# A nanobody against an ACT domain protein

The target is an ACT domain-containing protein from unclassified Acidobacteriota, and the sequence shown may be just one domain of it.

Target sequence: MTTIASTTGLIVEYHNIPGALMRVLNCFTRRGLVIDAVQCGPAGQRHRARVVVEAQPITIEQTVRELESTVGVDSVSPMGPAEAAQLVRNVLP

The site spans a helical face, including P57, I60, E61, V64, R65 and E68, and neighbouring strands, including T8, L10 and D74 to P78. The binder is a 114-residue nanobody.

Starting sequence: DVQLQESGGGLVQAGGSLRLSCAASGSISDFLLMGWWRQAPGKEREFVARINSDGDTKLADSVKGRFTISIDSAENTLALQMNRLKPEDTAVYYCFALYNQGYWGQGTQVTVSS

Co-folded model of the target and the binder:
Amino acid sequence: MTTIASTTGLIVEYHNIPGALMRVLNCFTRRGLVIDAVQCGPAGQRHRARVVVEAQPITIEQTVRELESTVGVDSVSPMGPAEAAQLVRNVLP
Amino acid sequence: DVQLQESGGGLVQAGGSLRLSCAASGSISDFLLMGWWRQAPGKEREFVARINSDGDTKLADSVKGRFTISIDSAENTLALQMNRLKPEDTAVYYCFALYNQGYWGQGTQVTVSS
């Protein structure tokens, strides 16, 4: 009740098998999180989704656990605050 | 605000061991999640291991069976025991902790020579 939501960025490394990206994004939307930015695409032999959300810390902890248990997901990493802010600010001219 | 300081890095021969420690300025029992990430030159930061407040752990496939993550409550530290080190483990290792927000340490260099 007193914990304020903050901007948090997560980087999800996953194998691009059928339904994988949707399962990754559902981990966020199922919790009703506001997604501020998403950037995804190939990263070597895997895919990487960079997702910036507004969330309380306990919700982030729970989301990380769910992502780690999601089929196709190899790892979840937090972004630095500057990286997360830059992703949100990226506006194409 | 919580400050994190890594120690224990250094130069070691392949097959050797190192133990990294991460000291926290706040009580280590108050974290939601702590862990280790590493970054090799020219590469993105990658996951190594994490531990949640209930003791649940996750390790990257590349380090399973070789690395162990733990909390030392008496020392107020997070530890990473690294055994059977390989040259590909060479990186700067960063401690991360989630309390009221996320905090990163400054990193400690680990170099594994062949």

Residues are numbered sequentially along each chain, not by an antibody scheme. All structures and binding outcomes here are computer predictions, not measurements. Each design is built from the best design so far and compared with it.

## CDR1 and CDR2 along the helix

What does D54E do in the binder's CDR2?

Predicted affinity is about the same, and the edit is not kept. D54 forms a salt bridge with the target's R65, whereas the longer E54 only grazes it. This suggests that the bridge adds little on its own.

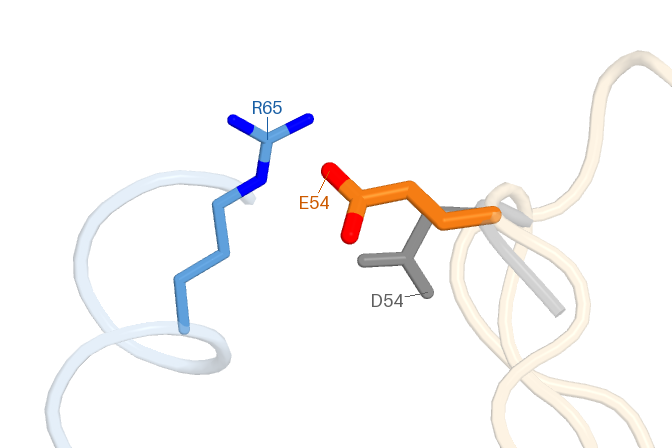
D54E near R65, with the old side chain gray, the new one orange and target residues blue. In every panel, a dashed line is a polar contact in that particular model; the text goes by what most predictions agree on, which may be fewer bonds.

What happens with L32M in CDR1?

Predicted affinity hardly changes, so leucine stays. L32 rests against the target's E61, and flexible methionine also reaches P57 and I60. Another sizeable nonpolar side chain seems acceptable here, but the wider reach brings no clear gain.

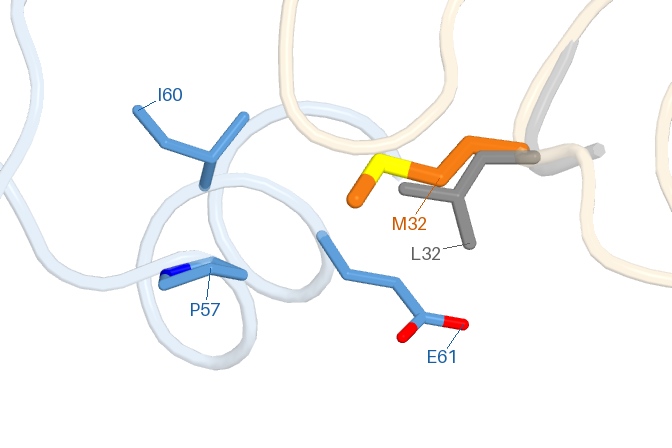
L32M beside the target's P57, I60 and E61.

How does L32K/K58Q fare?

Predicted affinity is far lower, and no reliable pose emerges. Lysine puts a charge where the binder's L32 lay against the target's E61, while glutamine removes one from K58, which only brushed the target's D74. Either edit could be responsible.

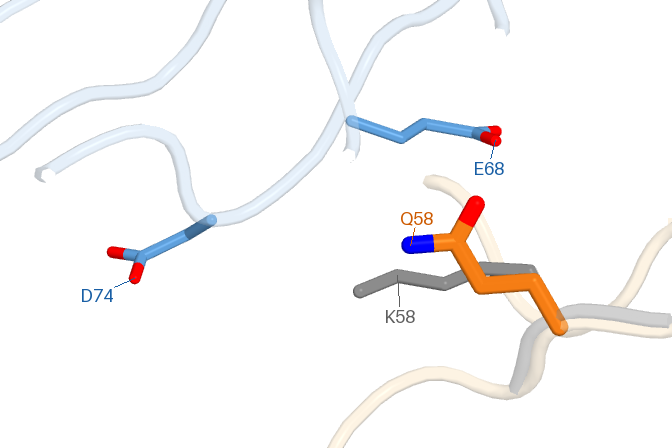
K58Q overlaid on the earlier pose, with the target's E68 and D74.

What about L32G alone?

Predicted affinity decreases sharply, and the binder can no longer be placed with confidence. Glycine has no side chain to lay against the target's E61 and makes the backbone more flexible. Position 32 probably needs bulk to seat CDR1 on the helix.

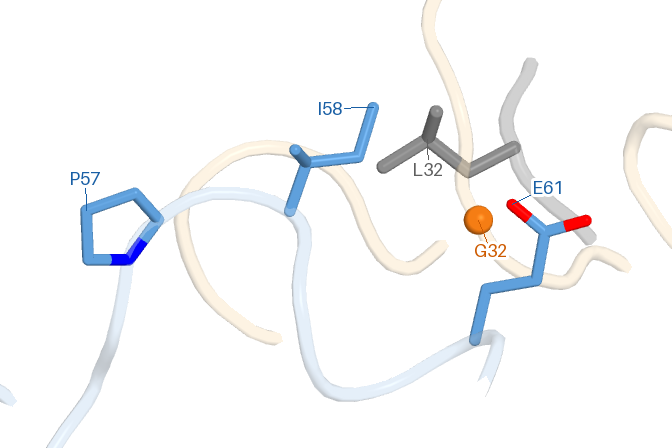
L32G with the target's P57, I58 and E61.

## CDR3 and CDR1 between strands and helix

What comes of F96W/Y99V in CDR3?

Predicted affinity is higher, and this becomes the best design so far. The binder's W96 lies against the target's P78, as F96 did, and position 99 makes no lasting target contact before or after. The broader tryptophan ring may cover the proline better, but the gain cannot be assigned to either edit alone.

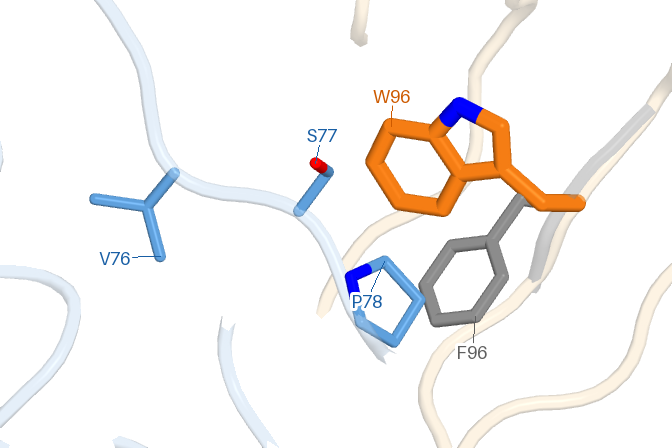
F96W beside the target's V76, S77 and P78.

What does adding L32S/G102Q do?

It leaves predicted affinity much lower, with no dependable pose. Small, polar serine replaces the leucine that met the target's E61, and glutamine replaces a CDR3 glycine with no stable target contact. The result echoes L32G, though G102Q may also contribute.

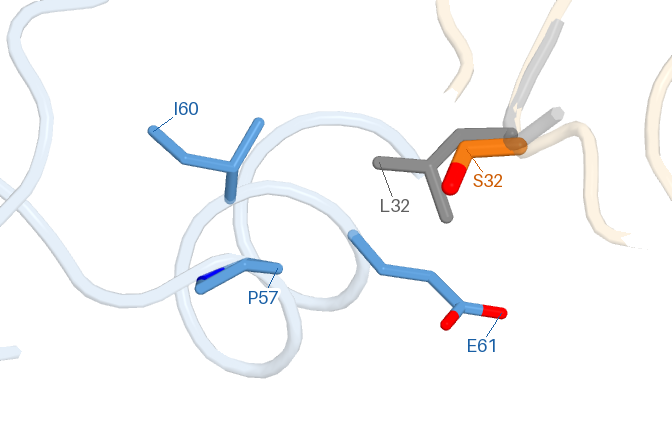
L32S overlaid on the earlier pose, with the target's P57, I60 and E61.

How does N100Y change things?

Predicted affinity decreases greatly. The binder's N100 only skims the target's S6 and P57. Y100 leans on P57 and makes a backbone hydrogen bond to T8, while the binder's W104 gains one to the backbone of P78. These added contacts do not explain the loss.

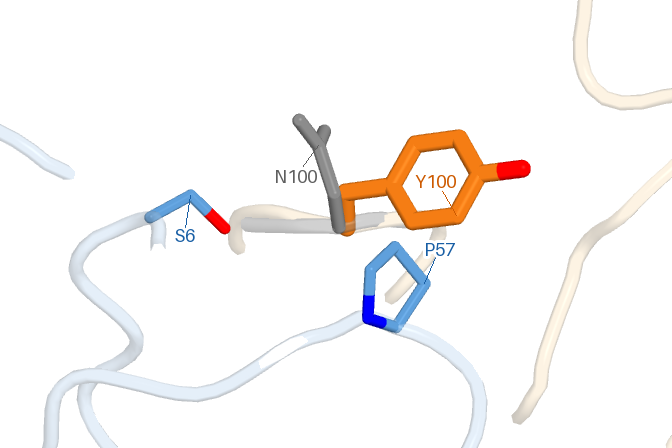
N100Y near the target's S6 and P57.

What is the effect of L32I?

Predicted affinity increases, and the edit joins F96W/Y99V in the best design so far. Where leucine met the target's E61, isoleucine also sits against I60 and V64, and the binder's L98 now reaches the target's L10. Isoleucine is the same size as leucine but branches nearer the backbone, a shape that seems to suit this nonpolar patch.

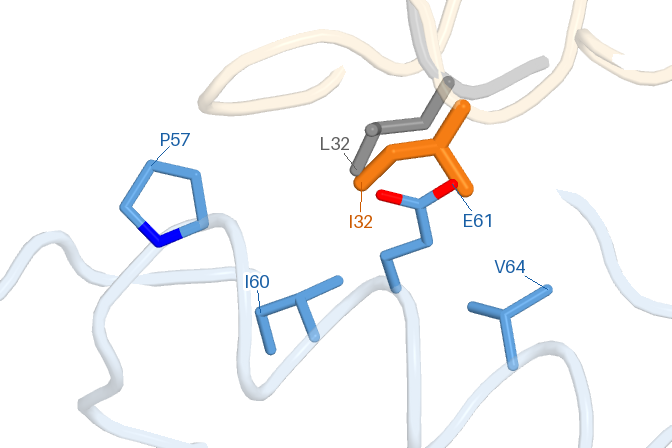
L32I with the target's P57, I60, E61 and V64.

What happens with I32V/L98H?

Predicted affinity is far lower, and no trustworthy pose is found. Valine shortens the side chain that covered the target's I60, E61 and V64. Histidine puts a polar ring where L98 lay against the target's L10 and P78. Both could weaken nonpolar packing, and their effects cannot be separated.

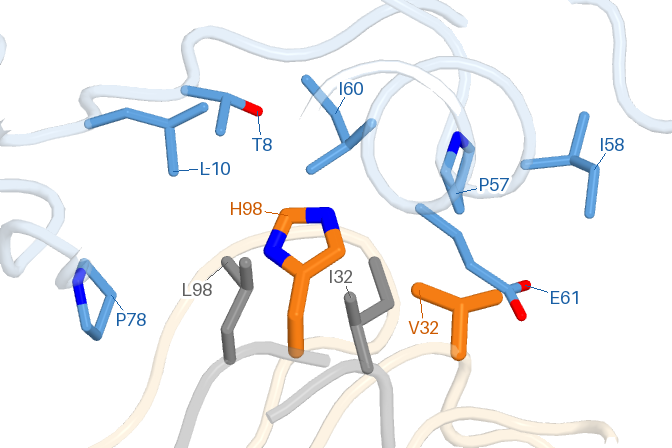
I32V/L98H with the target's T8, L10, P57, I58, I60, E61 and P78.

What does G102V do to CDR3?

Predicted affinity decreases steeply. The binder's G102 lightly touches the target from P78 to P81, and valine presses on P78. Meanwhile the binder's L98 loses the target's L10, and N100 loses the backbone hydrogen bond to T8 that it makes in the best design so far. Glycine may allow a loop shape that valine hinders.

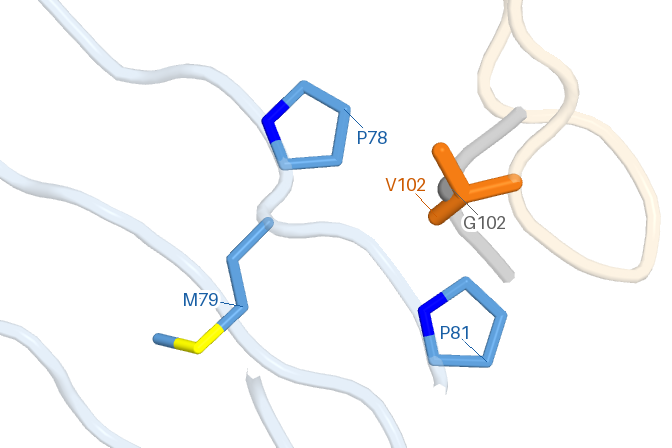
G102V near the target's P78, M79 and P81.

How does L98I compare?

Predicted affinity is much lower. The binder's I98 keeps the target's P78 but trades L10 for S77. New contacts from the binder's L33 to E68 and from N100 to P57 do not compensate. Reaching L10 may require leucine's shape, so the swap that helps at position 32 does not transfer.

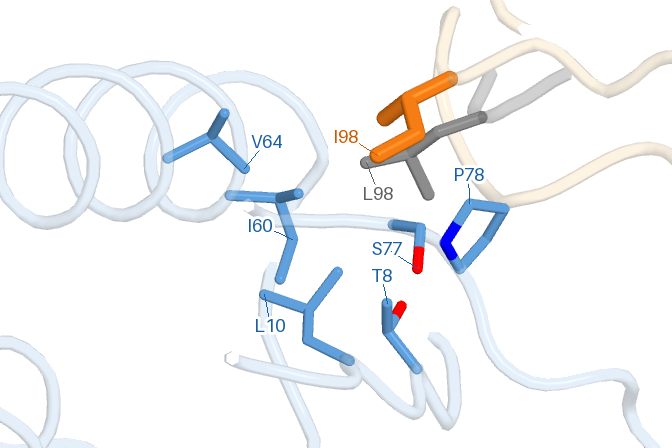
L98I with the target's T8, L10, I60, V64, S77 and P78.

## CDR2 and the charged residues it faces

What follows from S53W?

Predicted affinity is lower. In the best design so far, S53 makes a hydrogen bond to the target's R65. Tryptophan gives that up and lies against E61 and R65 instead. A small polar group appears to suit this charged surface better than a bulky ring.

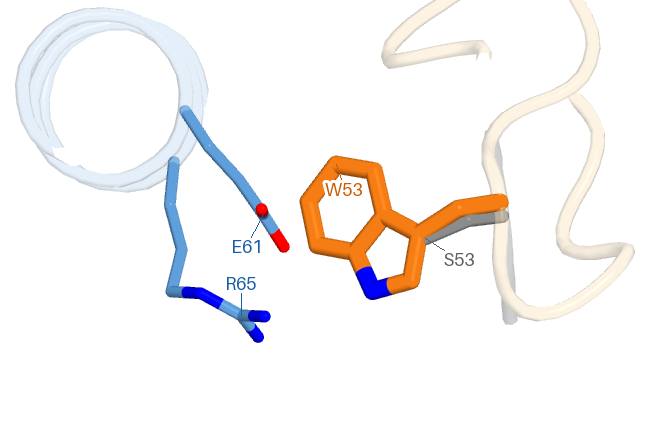
S53W beside the target's E61 and R65.

How does R50H/D54W turn out?

Predicted affinity decreases by a wide margin. The binder loses its salt bridges from R50 to the target's E68 and from D54 to R65. H50 instead touches S75 and hydrogen-bonds to the backbone of V76, while W54 hardly meets R65.

The binder's N52 gains a hydrogen bond to E68 and K58 gains one to the backbone of V73, but N100 loses its bond to T8. Since D54E gave up its bridge at no clear cost, R50H is a plausible cause, though tryptophan's bulk could matter too.

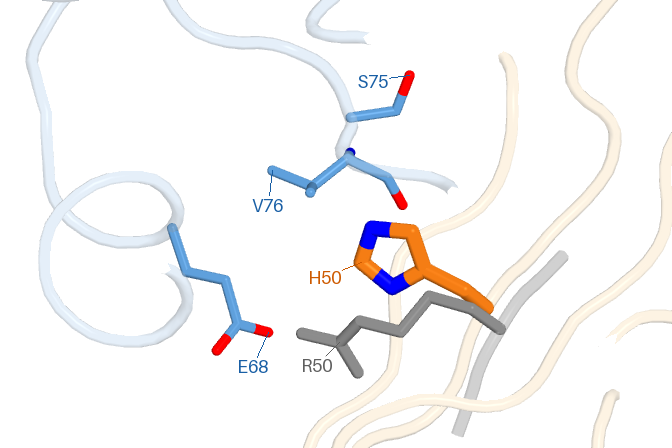
R50H with the target's E68, S75 and V76.

What about K58Y/G102M?

Predicted affinity is far lower, and the pose is uncertain. In the best design so far, K58 lies against the target's D74 and hydrogen-bonds to its backbone. Tyrosine removes the positive charge beside that acidic residue, and methionine adds bulk where G102 skirted P78 to P81. G102V makes the second edit suspect without clearing the first.

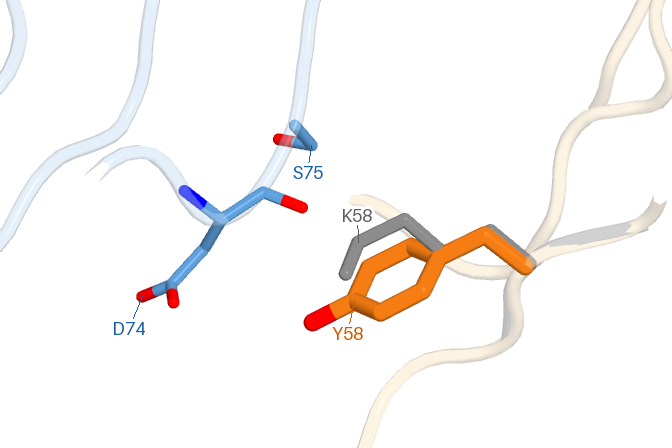
K58Y overlaid on the earlier pose, with the target's D74 and S75.

## CDR1 and CDR3 around P57 and I60

What results from I32V/N100Y?

Predicted affinity decreases heavily. The binder's V32 keeps the target's E61 and V64 but no longer reaches I60. Y100 retains the backbone hydrogen bond to T8 and adds contact with P57. N100Y alone was costly in an earlier design, so valine's share of the loss is unclear.

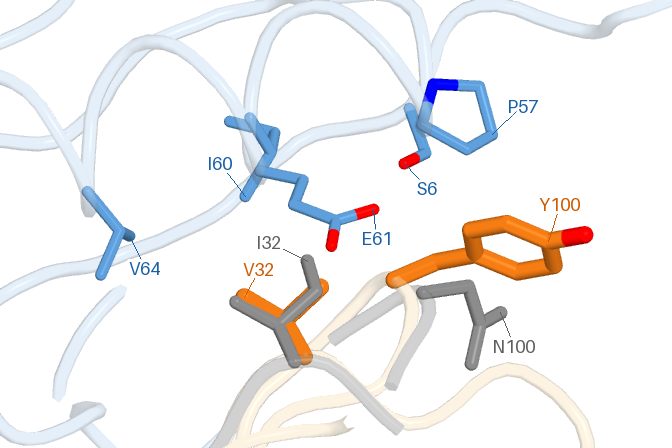
I32V/N100Y with the target's S6, P57, I60, E61 and V64.

What does L98Y do?

Predicted affinity is much lower. Tyrosine keeps the target's P78, hydrogen-bonds to T8 and lies against T8, P57 and I60, but leaves L10. The binder's S53 gains a hydrogen bond to E61, yet I32 loses I60 and V64, and N100 loses its bond to T8. The large ring seems to make its contacts at its neighbours' expense.

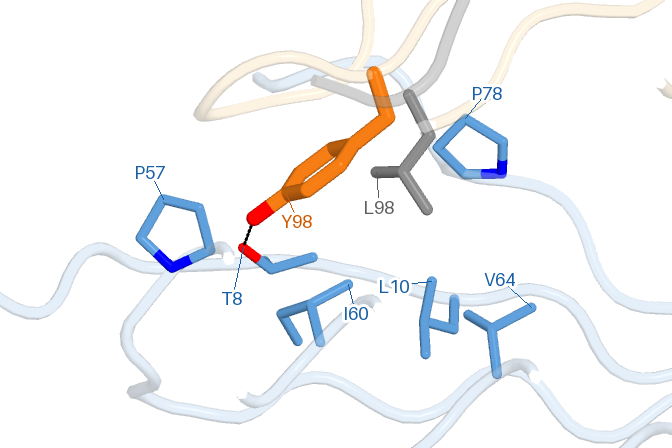
L98Y with the target's T8, L10, P57, I60, V64 and P78.

## The interface as a whole

The best design overall carries L32I/F96W/Y99V. Its predicted affinity is far higher than that of the starting design, and its modelled interface is moderately confident.

Final sequence: DVQLQESGGGLVQAGGSLRLSCAASGSISDFILMGWWRQAPGKEREFVARINSDGDTKLADSVKGRFTISIDSAENTLALQMNRLKPEDTAVYYCWALVNQGYWGQGTQVTVSS

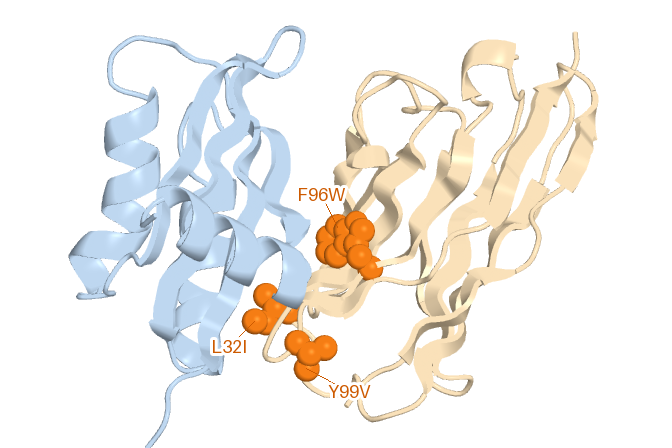
The final complex, with the target pale blue, the binder pale orange and the changed side chains as orange spheres.

What does this target want from a binder?

The predictions favor closely fitted nonpolar side chains: isoleucine at binder position 32 against the target's I60, E61 and V64, and leucine at 98 against L10 and P78. They also favor W96, which lies on S77 and P78, though it was tested only together with V99. In the same loop, they favor keeping G102 and N100, whose backbone bonds to the target's T8.

In CDR2, they favor a small polar residue at 53 facing the target's R65 and, less certainly, R50 paired with E68 and K58 beside D74. Either acidic residue serves at 54. The untested framework adds W37 on the target's I11, R48 and S77, plus salt bridges from R45 to E83 and from D61 to R46.

The predictions argue against glycine at binder position 32, replacing L98 or G102, and large rings at 53 or 100. Extra contacts alone are a poor guide, especially when they come with the loss of contacts nearby.